A nanobody against a YchJ-like protein from Simiduia

The surface this nanobody covers combines helices bearing aromatic and aliphatic side chains with strands that offer backbone hydrogen bonds and charged groups. It belongs to the target, a YchJ-like middle NTF2-like domain-containing protein from Simiduia. The structures and effects here are computational: a prediction, not an assay, decides each outcome.

Target sequence, possibly one domain of the protein: MLVESCPCCSGKSYAACCGPIHAGGAAASPETLMRSRFAAHALGLFDYILASWSDEARPAVDQAGLRDWLAAAQFGHLRVIAAQDDWVEFECWYKQNDQLEQLHDRSYFVHEHGHWRYHRSEAPRSKPSVPGRNDPCPCGSGKKHKKCCG

Starting binder sequence: QLQLVESGGGLVQAGGSLRLSCTASGRTSAMGWFRQGPGKEREFVASIILLFGDTYYADSVKGRFTISRDNAKNTLYLQMNSLKSEDTAVYYCAKLPYYGGYSGVYRPSAYTVWGKGTRVTVSS

A model of the two together, with the target as the first chain:
Amino acid sequence: MLVESCPCCSGKSYAACCGPIHAGGAAASPETLMRSRFAAHALGLFDYILASWSDEARPAVDQAGLRDWLAAAQFGHLRVIAAQDDWVEFECWYKQNDQLEQLHDRSYFVHEHGHWRYHRSEAPRSKPSVPGRNDPCPCGSGKKHKKCCG
Amino acid sequence: QLQLVESGGGLVQAGGSLRLSCTASGRTSAMGWFRQGPGKEREFVASIILLFGDTYYADSVKGRFTISRDNAKNTLYLQMNSLKSEDTAVYYCAKLPYYGGYSGVYRPSAYTVWGKGTRVTVSS
């Protein structure tokens, strides 16, 4: 197999999904931007992540904390729950200190200079999912959850 | 390397008030307070998303505790009013890794930097 699946969990290859956006292309929607940001976390693309914040929010970003997180965390599965005009509600999982963590969020986006940018988040409206024992582990190992992080 | 130092713990009568402080040695993006009572697991008390000022509280402390910050001093506060004997615990401040998401504010395992704690004893 020569096609690498996109870390954003879209089901597409990286080259057909987040790759062009990471290379400078504009995301077509908040969902596409959010997926590109998750893939960038999984790939450790610090400069892309920082640049993808809105102009207003970027100066307050904890850059040292971001570097530490990218170095320490292993990002796994992403699920988009809902997406509309300027927001996306999603959940994703990452492994940190040998523990499976879930990030569940409603993120808001703004359109600036021809590009969607991440602006802020708030509490999600949906309930977080709980991985089933026999489901593939959301850490991305390919093992059943029970035999990996469960 | 970021360090977190709590202070302000002590002995207080039930019904009284106490303010805890947590001084950070550098920039932080999301912070929380946790506590561990005798024989109990460490539990969530309160958190703040410093970028936006959003705050979250455990049900057991809502209306009695207030989390706040002083950006000029890199200091996080927990104002504790109407204290009860059940509030007796070691209180810890902690930092989430770079702002990640709201579901992580409740879980100790999501926090990556911890203070050493400050003891609060509420006498009846």

Residues are numbered sequentially along each chain, not by an antibody scheme. Every replacement is in the binder. Each variant is made from and compared with the reference, the best design so far, which is initially the starting binder.

The first variant is p.Tyr102His, in the binder's long third loop. The tyrosine hydrogen-bonds to the backbone of target Ser121 and lies against Ser121, Glu122 and Ala123. Relative to the reference, the replacement makes the predicted interaction much weaker. Histidine keeps that bond and adds a backbone bond with target Asp105, but loses Ala123, and the binder shifts. The larger ring may help seat the loop.

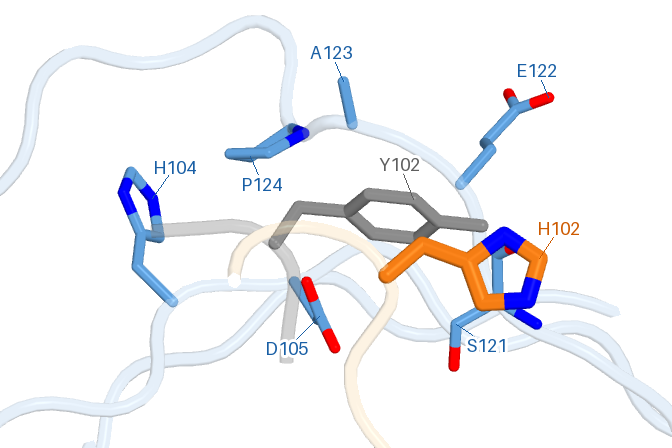
p.Tyr102His near target Asp105, Ser121 and Glu122, with the old side chain gray, the new one orange and target residues blue. Dashes in these pictures mark polar contacts in a single prediction; the discussion ignores those that don't recur across predictions.

Next come p.Phe52Ala, p.Gly100Leu, p.Ser103Tyr and p.Ser109His together. Phe52 rests on target Arg120, Gly100 grazes target Trp69, Ser103 bonds to the target backbone at Gln102 and His104, and Ser109 bonds to target Glu101. This set is predicted to make the nanobody bind far worse. It cannot be placed reliably; losing an aromatic contact and two small hydrogen-bonding side chains may contribute.

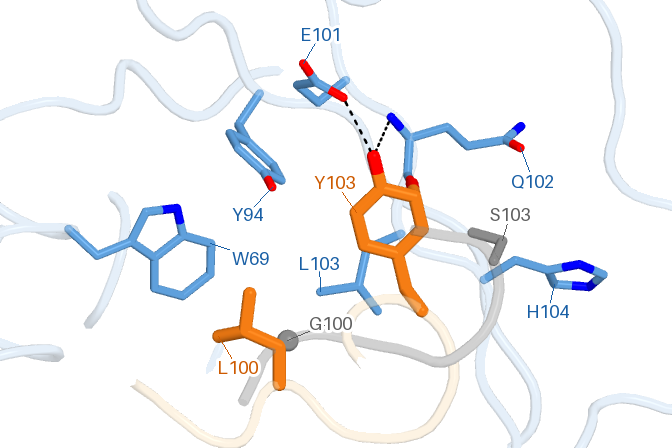
p.Ser103Tyr and p.Gly100Leu near target Trp69, Leu103 and His104.

Consider p.Leu51Lys, in the second loop, where leucine touches target Trp53 and Ala60. It badly hurts predicted binding. No dependable arrangement emerges, perhaps because this reference cannot accommodate a charge beside those nonpolar residues.

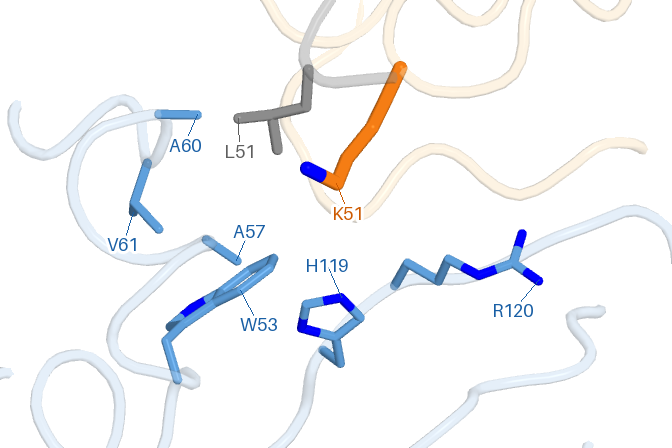
p.Leu51Lys near target Trp53, Ala57 and Ala60.

Another variant combines p.Phe52Arg, p.Pro97Asp, p.Tyr98Gly and p.Ala110Glu. Phe52 meets target Arg120, Pro97 meets target Trp69, and Ala110 skims target Gln96 and Glu101. Tyr98 nestles among target Trp53, Val61, Gly65, Leu66 and Trp69. With the reference as baseline, the combination sharply lowers computed affinity. Its placement is uncertain. Removing the tyrosine ring and bringing like charges near target Arg120 and Glu101 are both plausible causes.

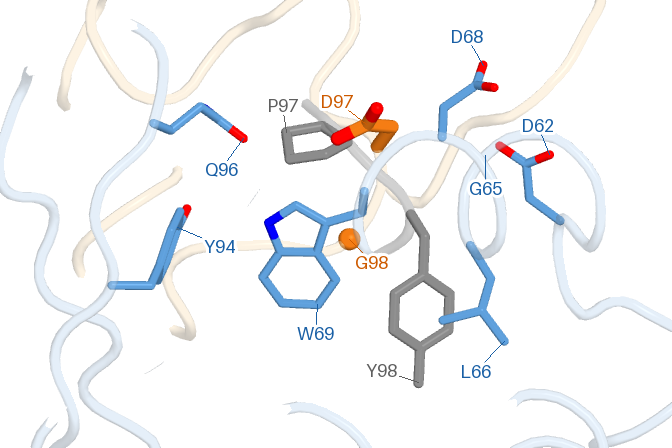
p.Tyr98Gly and p.Pro97Asp, overlaid on the reference pose, near target Asp62, Leu66 and Trp69.

The replacement p.Leu51Tyr changes the leucine beside target Trp53 and Ala60. With it, the binder's modelled hold loosens. Tyrosine keeps only the Ala60 contact, suggesting that its rigid ring fits less well than branched leucine. The starting binder remains the reference.

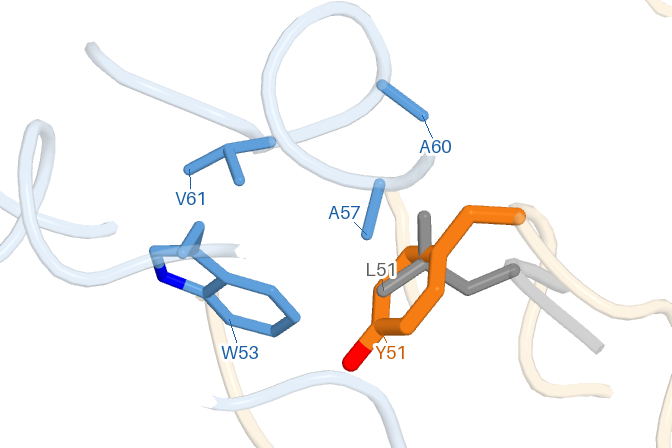
p.Leu51Tyr near target Trp53, Ala60 and Val61.

Now p.Phe52Trp, p.Gly100Leu, p.Gly104Gln and p.Arg107Tyr arrive together. Phe52 lies on target Arg120, and both glycines hardly reach the target. Arg107 forms a salt bridge with target Glu101 and bonds to the backbone of target Gln102. Given these replacements, predicted binding rises, and the variant becomes the reference.

Trp52 spans target Arg120 and Ser121, while Leu100 settles among target Trp69, Phe75, Tyr94 and Leu103. Gln104 makes only glancing contact, and Tyr107 keeps the backbone bond while leaning on target Glu101. Elsewhere, binder Tyr98 switches its hydrogen bond from target Trp53 to His41, and binder Lys95 loses its salt bridge with target Asp62. Added nonpolar burial may outweigh the lost charge pairs, although no single replacement can take the credit.

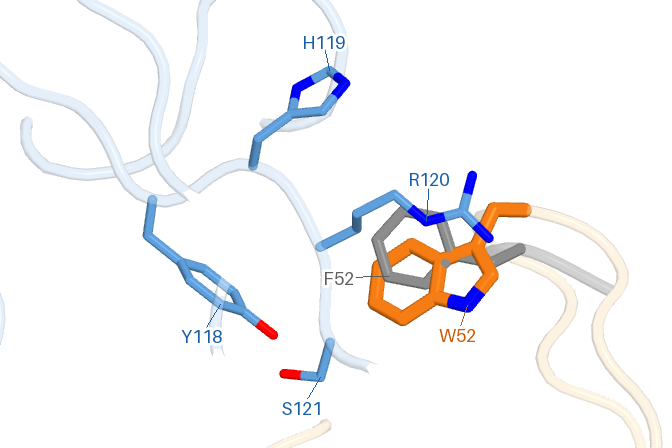
p.Phe52Trp near target His119, Arg120 and Ser121.

On this background, p.Leu51Lys is tried again, with leucine still touching target Trp53 and Ala60. Relative to the reference, it makes the predicted interaction stronger and is carried forward. Lysine lies against target Glu56 and Ala60 and bonds to the Glu56 backbone, while binder Trp52 gains target Glu56 and His119. The same replacement is very costly in the starting binder, so its value depends on context, possibly on the neighboring tryptophan.

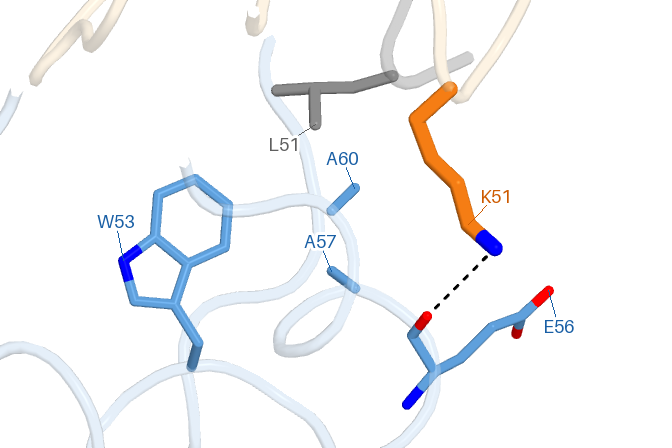
p.Leu51Lys near target Trp53, Glu56 and Ala60.

The replacement p.Tyr98Gly removes a side chain that bonds to target His41 and touches Trp53, Val61, Leu66 and Trp69. It is expected to make the nanobody bind far worse. No trustworthy placement remains, consistent with this ring anchoring the binder among the helices; glycine may also make the loop too flexible.

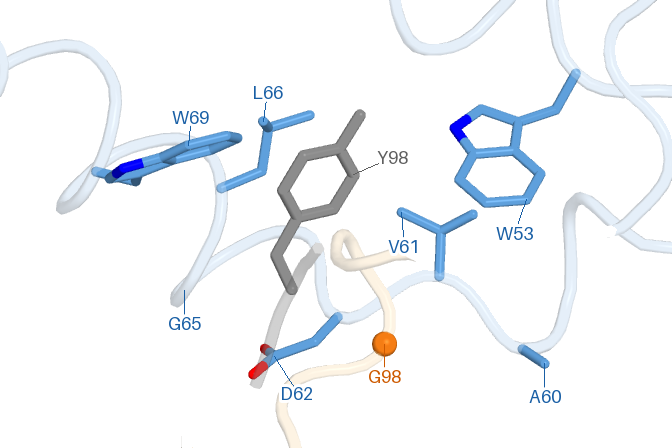
p.Tyr98Gly near target Trp53, Val61, Leu66 and Trp69.

Take p.Arg27Asn, p.Tyr98Phe, p.Leu100Phe and p.Tyr102His together. Arg27 bonds to the backbone of target Pro59, and Tyr98 to target His41. Leu100 touches target Trp69 and Leu103, and Tyr102 lies along target Glu122 to Pro124. The set greatly hurts predicted binding. Asn27 scarcely reaches the target, and Phe98 loses target His41, Trp53 and Val61, although Phe100 gains neighbors and His102 retains the tyrosine's. The lost hydrogen bonds may matter, but this variant cannot separate the causes.

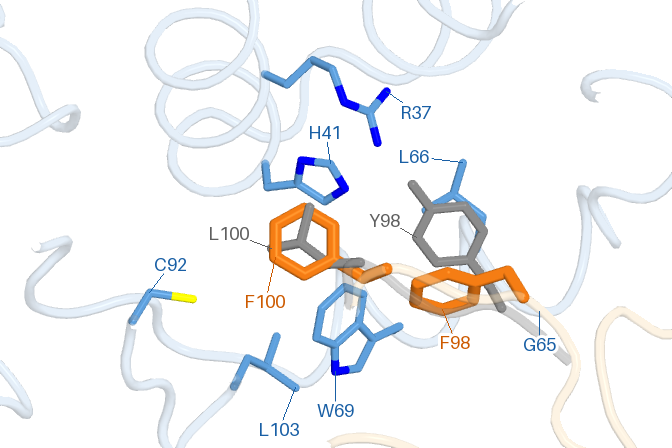
p.Leu100Phe and p.Tyr98Phe near target His41, Leu66, Trp69 and Leu103.

In the first loop, p.Thr28Val replaces a residue that only brushes target Ala60 and Asp62. Against the reference, it lowers computed affinity steeply. Valine makes no lasting contact, and some packing slips elsewhere, including binder Tyr98 against target His41, though the Lys95 salt bridge returns. The local contacts do not explain so large an effect.

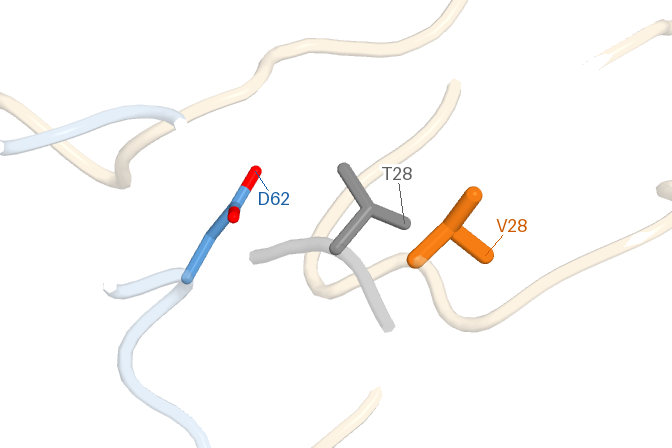
p.Thr28Val near target Asp62.

The next variant joins p.Leu50Trp, p.Lys51Ile, p.Trp52Tyr and p.Tyr98Lys. Leu50 has no consistent partner, Lys51 and Trp52 share target Glu56, and Tyr98 sits among the target's helices. With these changes, the modelled hold loosens greatly. The binder finds no convincing position. Placing lysine in the tyrosine's largely nonpolar site is a likely contributor.

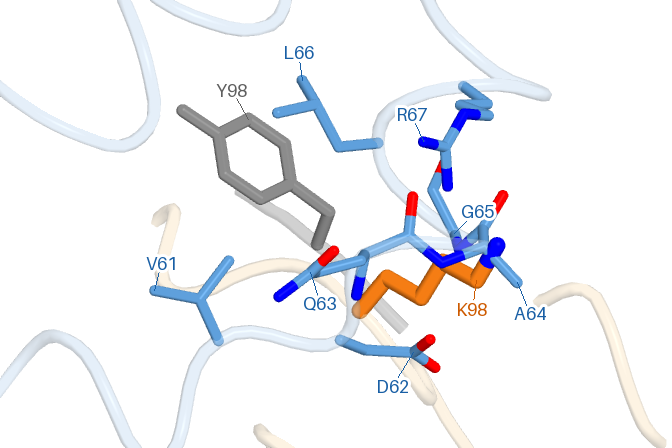
p.Tyr98Lys, overlaid on the reference pose, near target Val61, Gly65 and Leu66.

The replacement p.Leu100Ser alters the leucine resting on target Trp69 and Leu103. Given this change, predicted binding drops sharply. The complex has no reliable geometry, probably because small, polar serine cannot cover that hydrophobic patch.

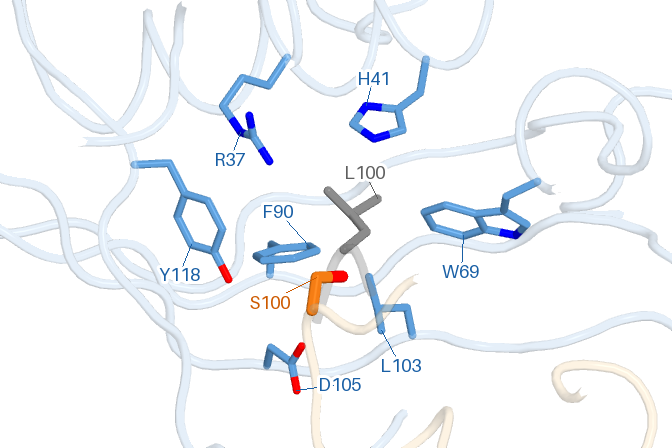
p.Leu100Ser near target His41, Trp69 and Leu103.

With p.Leu100Pro, the same leucine against target Trp69 and Leu103 becomes proline. Relative to the reference, the predicted interaction is much weaker. Proline still touches both, but binder Tyr98 no longer packs against target His41, nor binder Gln104 against target Trp69. Proline's constrained backbone may distort the loop around it.

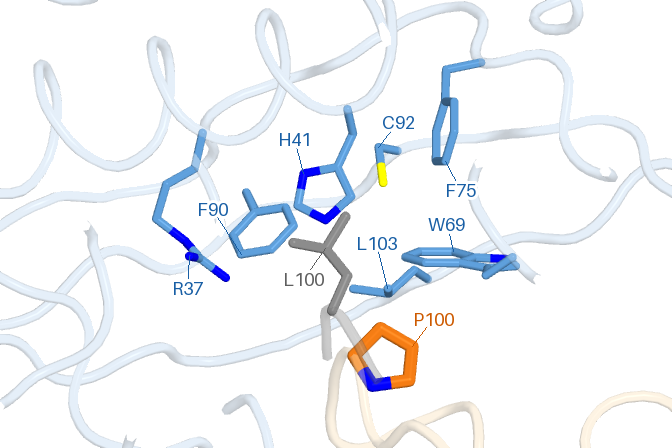
p.Leu100Pro near target Trp69, Phe75 and Leu103.

Another set comprises p.Thr28Arg, p.Trp52Leu, p.Tyr98Gln and p.Tyr102Asn. Thr28 grazes the target, while Trp52 covers target Glu56, His119 and Arg120, Tyr98 occupies the helical site, and Tyr102 follows target Glu122 to Pro124. The set is predicted to make the nanobody bind far worse. No clear binding mode results, plausibly because three aromatic side chains disappear at once.

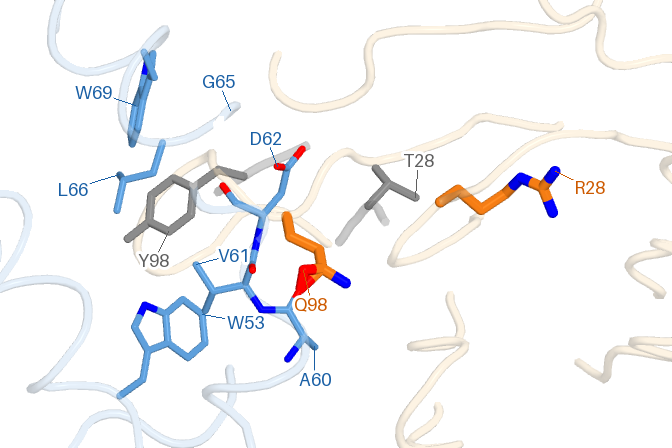
p.Tyr98Gln and p.Thr28Arg near target Trp53, Asp62 and Trp69.

Now consider p.Leu100Phe alone, again replacing the leucine on target Trp69 and Leu103. It leaves predicted binding about the same, so the reference keeps leucine. Phenylalanine retains both partners and adds target His41, Phe90 and Cys92. The site apparently accepts either bulky hydrophobic residue, and extra contacts need not bring a gain.

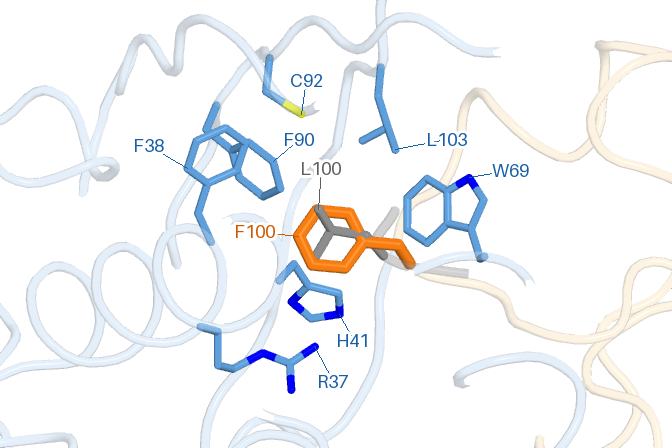
p.Leu100Phe near target His41, Trp69, Phe90 and Cys92.

The next variant carries p.Arg27Gln, p.Asp54Trp, p.Ser103Thr and p.Ser109Thr. Asp54 forms a salt bridge with target Arg120, while Arg27, Ser103 and Ser109 hydrogen-bond to target Pro59, His104 and Glu101, respectively. With the reference as baseline, these replacements greatly lower expected affinity. The binder's position is unresolved. The lost charge pair, or crowding by threonine's extra methyl group, could be responsible.

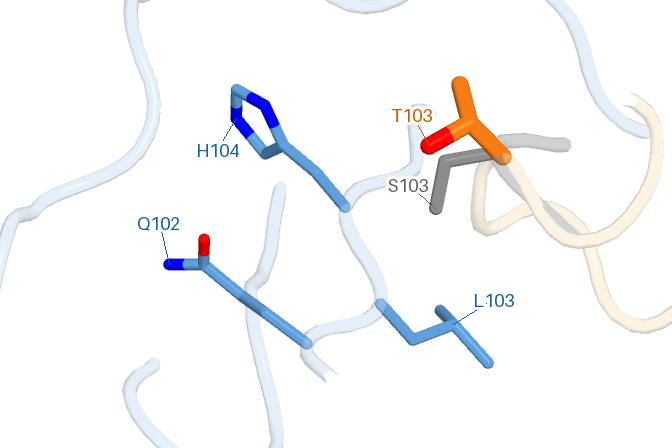
p.Ser103Thr, overlaid on the reference pose, near target Gln102, Leu103 and His104.

The replacement p.Ser29Ile changes a first-loop serine with no persistent target contact in the reference. With it, the modelled hold tightens, and this variant becomes the reference. Isoleucine reaches target Trp53, Ala60 and Val61. Binder Pro97 gains a backbone bond with target Asp62 and binder Tyr98 reaches target Ile49, although Lys51 gives up its hydrogen bond. Covering more nonpolar surface probably drives the gain.

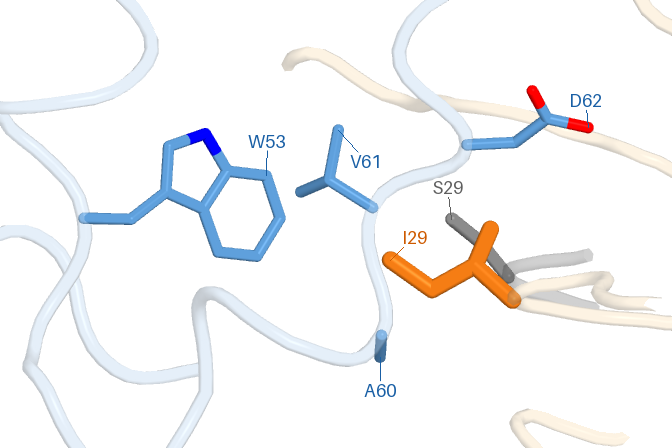
p.Ser29Ile near target Trp53, Ala60 and Val61.

The replacement p.Tyr99His exchanges a ring that leans on target Trp53. Given this change, predicted binding stays roughly level, and the reference keeps tyrosine. Histidine touches target Trp53 and Tyr118, suggesting that either ring can serve here.

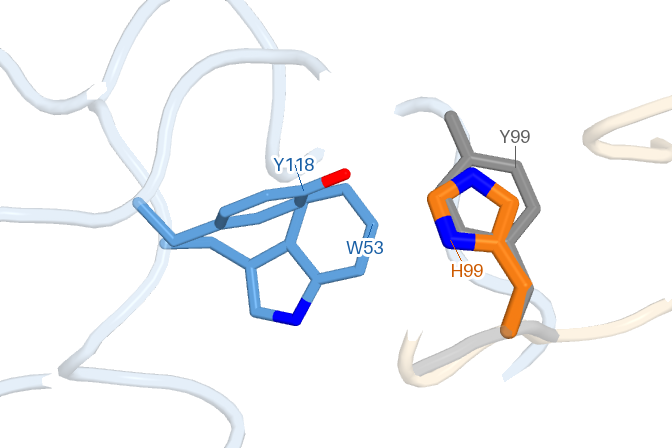
p.Tyr99His near target Trp53 and Tyr118.

The best design overall carries p.Ser29Ile, p.Leu51Lys, p.Phe52Trp, p.Gly100Leu, p.Gly104Gln and p.Arg107Tyr. It is predicted to bind far better than the starting binder, and its interface is modelled with confidence.

Its sequence: QLQLVESGGGLVQAGGSLRLSCTASGRTIAMGWFRQGPGKEREFVASIILKWGDTYYADSVKGRFTISRDNAKNTLYLQMNSLKSEDTAVYYCAKLPYYLGYSQVYYPSAYTVWGKGTRVTVSS

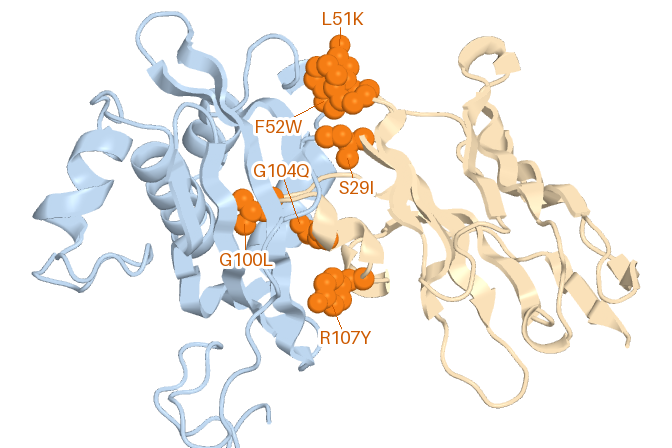
The whole final complex, with the target pale blue, the binder pale orange and side chains that differ from the start as orange spheres.

The predictions favor a binder that covers the nonpolar surface around target Trp53 and Trp69. That means tyrosine at binder position 98, where it also bonds to target His41, leucine or phenylalanine at 100, and isoleucine at 29. Position 99 accepts tyrosine or histidine, whereas 102 prefers tyrosine. Binder Trp52, Gln104 and Tyr107 are supported only as a group with Leu100, and Lys51 is favored only once that group is present.

Around this core, the favored design keeps polar links from binder Arg27, Asp54, Ser103 and Ser109 to target Pro59, Arg120, His104 and Glu101, respectively, though none is tested alone. The predictions argue against removing the ring at binder position 98, placing serine or proline at 100, or assuming that a lightly contacting residue such as binder Thr28 is free to change.